The nanobody covers a helical surface of a DUF86 domain-containing protein from Clostridium, where exposed aromatic and aliphatic side chains lie alongside several glutamates. All three CDRs reach this surface. The structures and binding changes described here come from computation, and none has been measured experimentally.

Target: MNEQFEALKSVKEYMVNLINGIERAVEYFQAGEERKACELISPITEGIQWMSEALMLTKNIHHQDITLQDMNEKLKEIVEAFENEDFILIADLFEYELKPILEDIQKNINKVVVS

Starting nanobody: QVQLVESGGGLVQAGGSLRLSCAASGNLDLIRTVGWYRQTPGSQRELVATIRRTFRSYAGNTNYVDSVKGRFTISGDNAKNTVYLQMSSLKPEDTAVYYCNLSKIGMEDLTYYNYWGQGTQVTVSS

Folding the sequences together gives this model.
């Protein structure tokens, strides 16, 4: 139990930076700085995968199963958009789909870690 | 800041075995892949084996270069923060300096970081 709680503290800390990174990638896309935006895609997707793995292993204390499935679906869409070089779609998926899911997870994790 | 220390190299006769160790210390959050590379003088470093780390566990996928498949095994020990390369049926062609590489994501900046050890010499005599 303490190990799972410590894992969630690490996730909580990381999610602040992950969400900020997504916002930076969207800003780069909107400014036409596609190379800079694309440099963030792989670290963002790997970081989400790390987070998803951690959240799956701690689901007994936060119960985020359903939200993680939605997030994994969006990651698949982002990977497909990246393979097709559809940067407009990637930016939209980041801003309007992925970021809200992450913010909801963050809110719920903050309640568990703080309480 | 991650530090990697390799050990376990040495001189061994063809057909013998060695176990290399890569001990990691420092900030070990967000590790994604640990691998072994080798280099002979005048050549580029070549990949030997990798192990993917799922959240705080070395239970992820492994990958090997064809020339070592079936002879080398990569594994990890979470409690010791150590990755191993078990080398069996060694050949003179395996003679090289072996390097450990650790790839992670930065907790604060979403950048890939690669860290390298100092290397350990493996010499296989015929």
């Amino acid at each position: 139990m303490n190990e799972q709680f410590e894992a969630l503290k690490s996730v909580k800390e990381y999610m602040v930076n992950l969400i900020n990174g997504i916002e930076r990638a969207v800003e780069y896309f909107q400014a036409g700085e596609e190379r800079k935006a694309c440099e963030l895609i792989s670290p963002i997707t790997e970081g989400i995968q790390w987070m998803s793995e951690a959240l799956m292993l701690t689901k007994n204390i936060h119960h985020q199963d359903i939200t993680l499935q939605d997030m994994n679906e969006k990651l698949k869409e982002i990977v497909e958009a990246f393979e097709n070089e559809d940067f407009i779609l990637i930016a939209d998926l980041f801003e309007y789909e992925l970021k809200p899911i992450l913010e909801d997870i963050q809110k719920n994790i903050n309640k568990v870690v703080v309480s | 800041q991650v530090q990697l220390v390799e050990s376990g190299g040495g001189l061994v006769q063809a057909g013998g075995s060695l176990r290399l160790s890569c001990a990691a210390s420092g900030n070990l959050d967000l590790i994604r892949t640990v691998g072994w590379y080798r280099q002979t003088p005048g050549s580029q470093r070549e990949l030997v084996a990798t192990i993917r780390r799922t959240f705080r566990s070395y239970a992820g996928n492994t990958n090997y270069v064809d020339s070592v498949k079936g002879r080398f095994t990569i594994s990890g020990d979470n409690a010791k923060n150590t990755v191993y390369l078990q080398m069996s049926s060694l050949k003179p062609e395996d003679t090289a300096v072996y390097y450990c590489n650790l790839s992670k994501i930065g907790m604060e900046d979403l950048t890939y970081y690669n860290y390298w050890g100092q290397g350990t010499q493996v010499t296989v005599s015929s």

Numbering runs sequentially along each chain, without an antibody numbering scheme. Each variant is built on the running best and compared with it. Initially, that is the starting nanobody.

## Y112I

Binder Y112, in CDR3, hydrogen-bonds to target S42 and rests on P43. Replacing it with isoleucine is predicted to be neutral, and the mutation is not kept. I112 packs against both residues, so nonpolar contact may be enough to stand in for the hydrogen bond.

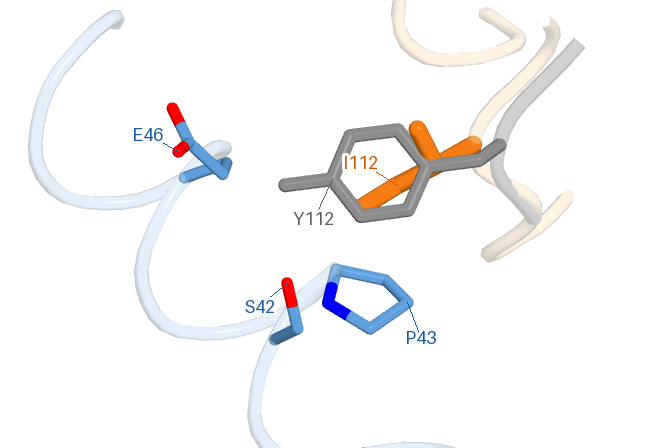
Y112I beside target S42, P43 and E46, with the old side chain gray, the new one orange and target residues blue. Throughout, dashed lines are the polar contacts of just the one model drawn; some don't hold up in repeat predictions, and the text doesn't count them.

## R53Y

In CDR2, binder R53 only grazes target E53. The calculation disfavors R53Y. Tyrosine makes no closer contact, while nearby binder F55 loses its packing and backbone hydrogen bond with target E53, and Y112 loses its bond to S42. Binder I105 gains contact with Y14. The cost may be indirect, through a shift in how the loops sit.

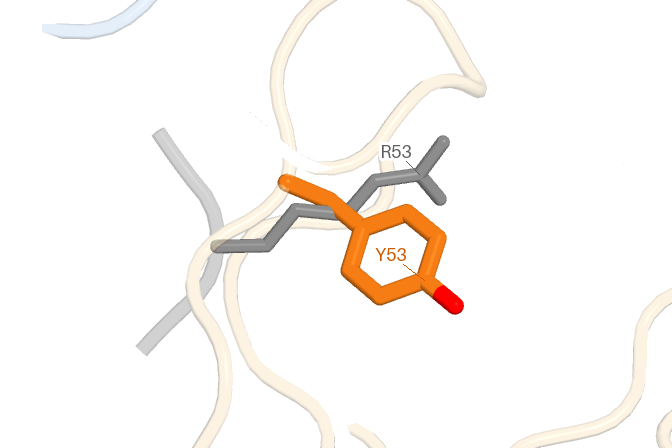
Close-up of R53Y, with no target residue near enough to draw.

## E108N

E108N removes a negative charge from CDR3, where the glutamate brushes target N17. Predicted affinity is essentially unchanged, and E108 stays. Asparagine is just as peripheral, suggesting that this charge matters little.

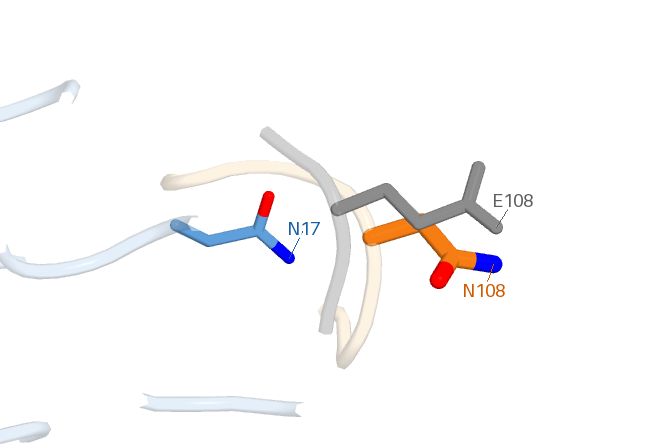
E108N shown with target N17.

## L30Y

Binder L30, in CDR1, packs against target Y14 and W50. The predicted effect of putting tyrosine here is negative. The variant cannot be placed reliably, so its contacts are unknown, but leucine's size and nonpolar surface may suit these rings better than a larger side chain with a polar tip.

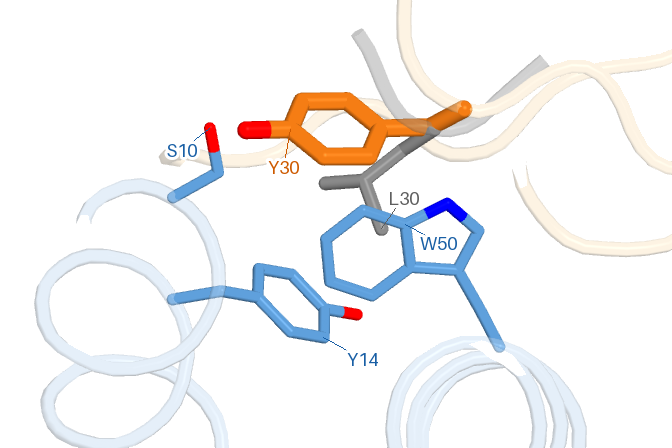
L30Y with target S10, Y14 and W50.

## F55M

The ring of binder F55, in CDR2, lies against target A7, W50, E53, A54 and L57, and its backbone hydrogen-bonds to E53. Mutation to methionine is predicted to be deleterious. M55 still reaches the hydrophobic residues but loses both interactions with E53. Elsewhere, Y112 leaves S42 and P43, and I105 picks up Y14. A flexible chain probably fills this patch less well than a broad, rigid ring.

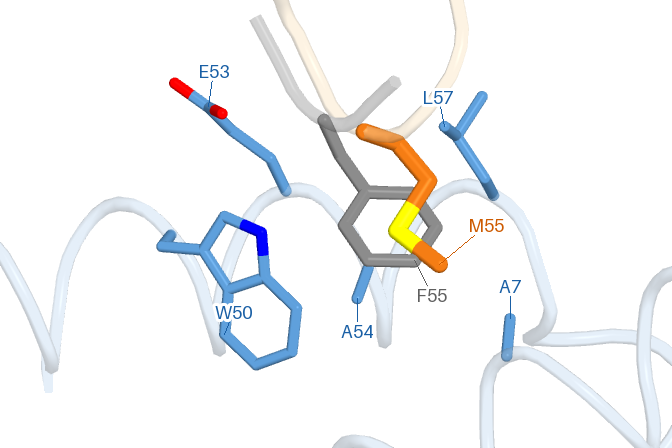
F55M among target A7, W50, E53, A54 and L57.

## Y112L

Leucine now replaces the CDR3 tyrosine that contacts target S42 and P43. The calculation shows no clear preference, so tyrosine remains. L112 packs on P43 and E46, while binder I105 gains Y14 and R56 loses its hydrogen bond to S10. As with isoleucine, a sizeable hydrophobic group seems sufficient.

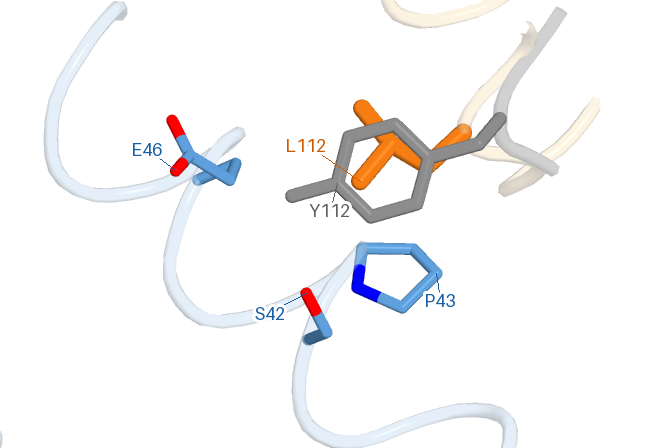
Y112L next to target S42, P43 and E46.

## R56N

Binder R56, in CDR2, donates a hydrogen bond to target S10. R56N is predicted to be neutral and is not adopted. The shorter asparagine finds no lasting partner, which suggests that the original bond contributes little.

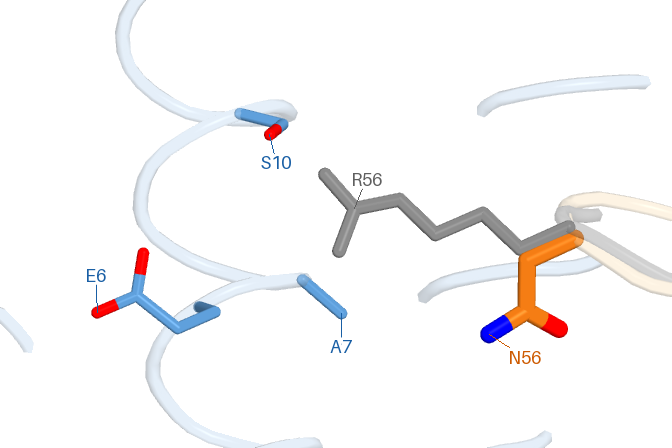
R56N with target E6, A7 and S10.

## R32H

From CDR1, binder R32 forms salt bridges with target E46 and E53 and packs on W50. With histidine in its place, predicted affinity decreases. No dependable pose emerges, but histidine is shorter and mostly uncharged at neutral pH, so it would be unlikely to reproduce arginine's pairing with the glutamates.

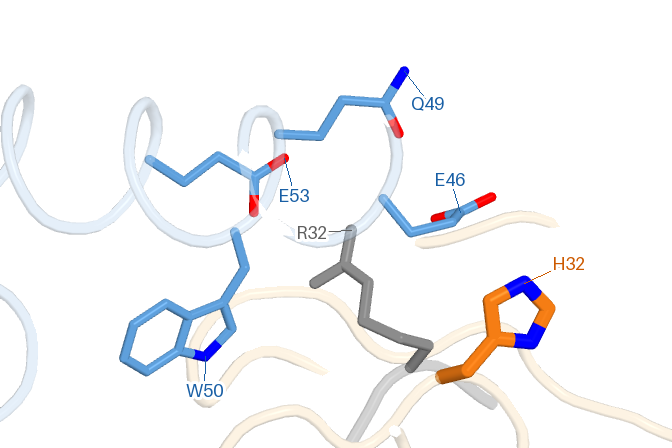
R32H near target E46, Q49, W50 and E53.

## F55K

F55K puts lysine in place of the CDR2 ring that covers target A7, W50, E53, A54 and L57. This is strongly disfavored by the calculation, and the binder's placement becomes uncertain. Although E53 is close, lysine would probably give up the ring's packing and bring a charge into a largely nonpolar patch.

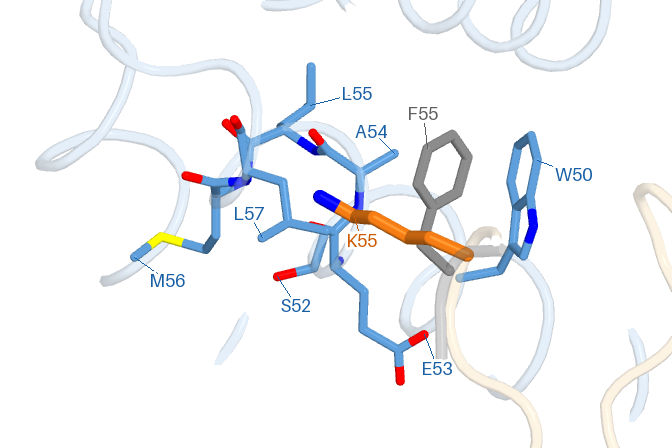
The F55K variant laid onto the earlier design's pose, with target W50, E53, A54, L57 and their neighbors.

## L30K

Lysine is also tried at binder L30, the CDR1 leucine against target Y14 and W50. The predicted effect is strongly negative, with no trustworthy model of the complex. Lysine can pair with aromatic rings, but taken with the tyrosine result, this site appears to prefer a compact, nonpolar side chain.

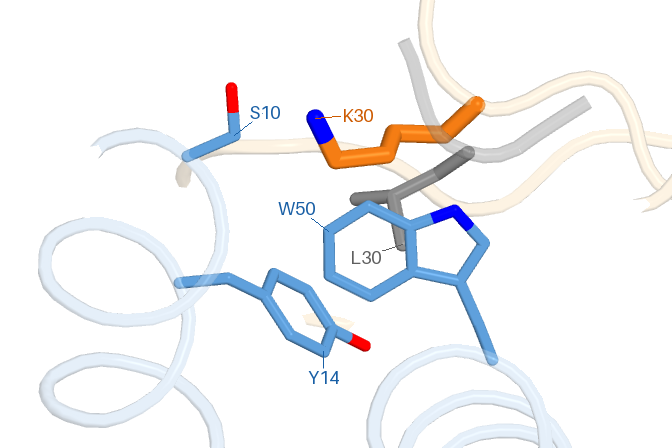
L30K alongside target S10, Y14 and W50.

## G106T

Binder G106, in CDR3, has only glancing contact with target Y14. G106T is predicted to be beneficial and becomes the running best. Threonine itself makes no persistent target contact, but binder I105 now packs on P43, and Y112 adds a hydrogen bond to the backbone of S42. Replacing a flexible glycine may steady the loop in a shape that presents these residues better.

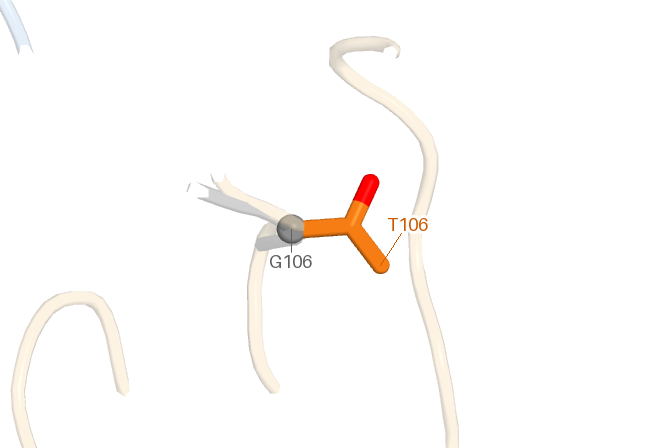
Close-up of G106T, where no target residue lies within drawing range.

## Y112A

In the G106T background, binder Y112 packs on target S42 and P43 and hydrogen-bonds to the side chain and backbone of S42. Cutting it back to alanine lowers predicted affinity. A112 has no stable contact, and I105 loses P43 while M107 loses Y14, with smaller rearrangements around binder D29 and R56. Since isoleucine and leucine are tolerated in the earlier background, the missing bulk is the likelier cause than the missing hydroxyl.

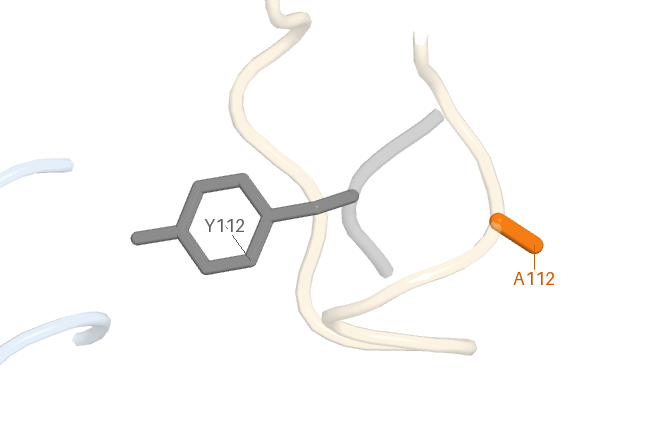
Y112A with the old binder laid onto the new pose and no target residue close enough to show.

## D29F

In the running best, binder D29 of CDR1 hydrogen-bonds to target S10 and lies against W50. Phenylalanine here is predicted to be highly deleterious. The pose is too uncertain to read, but a ring cannot replace that hydrogen bond and may crowd the space beside W50.

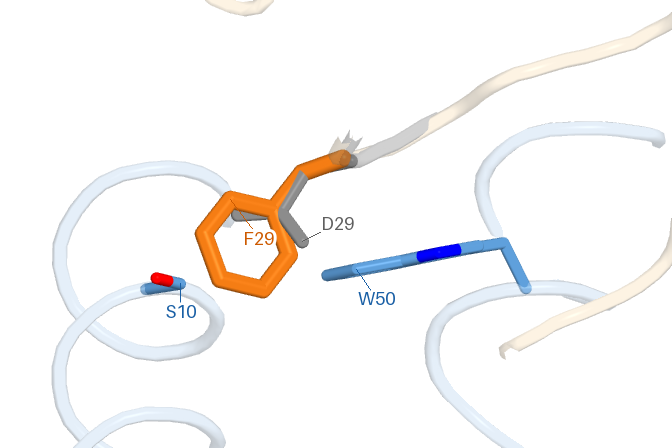
D29F with target S10 and W50.

## F55V

Valine is next at binder F55, whose ring spans the target patch from A7 and W50 to L57. Predicted affinity decreases sharply, and the model settles on no convincing arrangement. Valine is hydrophobic but probably too short to cover the patch, which would explain why the longer methionine costs less.

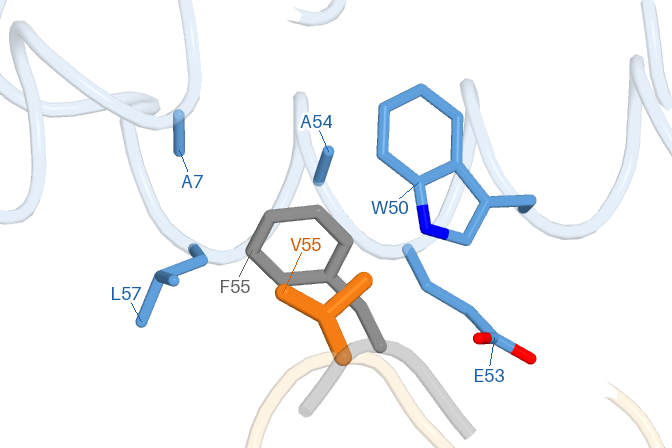
F55V among target A7, W50, E53, A54 and L57.

## T111G

T111G removes a CDR3 side chain that just skims target P43. The calculation favors it, and it joins G106T in the running best. Glycine stays at the margin, while neighboring binder L110 gains packing on target I44. Extra backbone freedom may let the loop settle closer to the helices.

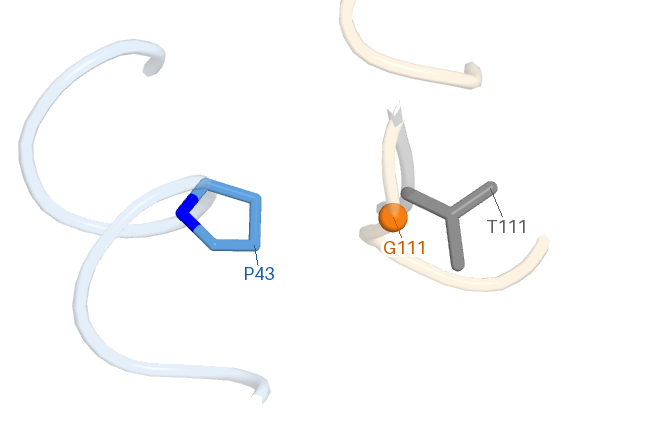
T111G beside target P43.

## M107F

Binder M107, in CDR3, packs on target Y14 and makes a backbone hydrogen bond to N17. Exchanging it for phenylalanine has no appreciable predicted effect, so methionine is retained. F107 keeps Y14 and trades the hydrogen bond for packing on N17, apparently an even exchange.

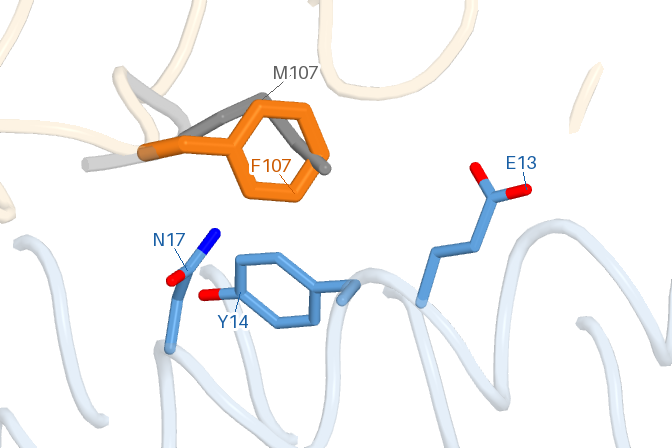
M107F with target E13, Y14 and N17.

## L110R

Binder L110, in CDR3, now packs against target Y14, L18, G21 and I44. The predicted effect of arginine here is positive, and L110R enters the running best. R110 sits only loosely near E39 and P43, with no salt bridge evident. Binder M107 gives up Y14 and its hydrogen bond to N17 to pack on N17, L18 and G21, while R32 loses its salt bridge to E46. The gain may come from methionine taking over part of leucine's site, with the added positive charge perhaps suiting the acidic surroundings.

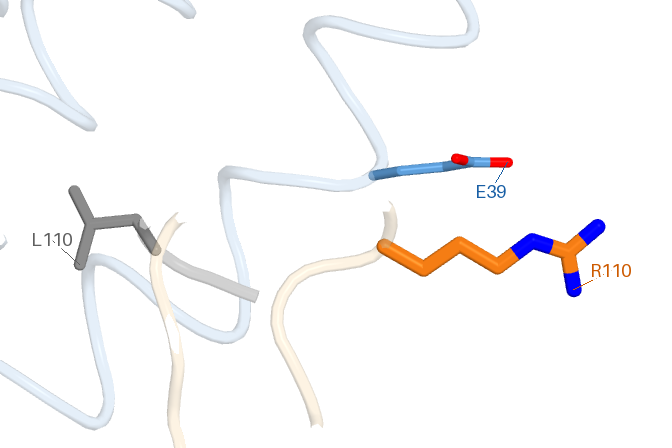
L110R near target E39, with the old binder laid onto the new pose.

## The resulting design

The best design overall carries G106T, L110R and T111G, all in CDR3. It has a confidently modelled interface and is strongly favored over the start by the calculation.

Final nanobody: QVQLVESGGGLVQAGGSLRLSCAASGNLDLIRTVGWYRQTPGSQRELVATIRRTFRSYAGNTNYVDSVKGRFTISGDNAKNTVYLQMSSLKPEDTAVYYCNLSKITMEDRGYYNYWGQGTQVTVSS

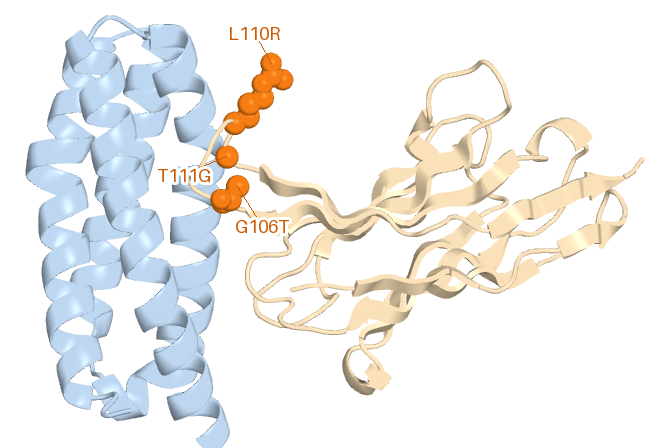
The whole final complex, with the target pale blue, the binder pale orange and side chains that differ from the start as orange spheres.

## What this target wants

The predictions favor keeping the CDR1 and CDR2 residues gathered around target W50. Binder position 55 wants a broad aromatic ring over A7, W50, A54 and L57, and position 30 a leucine-like side chain against Y14 and W50. At 32, arginine supplies the reach and charge to pair with E53. At 29, small, polar aspartate is preferred to phenylalanine beside S10. Binder R52 also pairs with E46, though its contribution is untested.

In CDR3, the models favor a bulky side chain at 112 over target P43, whether aromatic or aliphatic, and a large hydrophobic one at 107, where methionine ends up against N17, L18, G21, P43 and I44. Threonine at 106, arginine at 110 and glycine at 111 make little direct contact and seem to help by positioning their neighbors. Positions 56 and 108 tolerate asparagine.

The calculations argue against lysine at the hydrophobic positions 30 and 55, smaller side chains at 55, alanine at 112, histidine at 32, and aromatic replacements at 29, 30 or 53.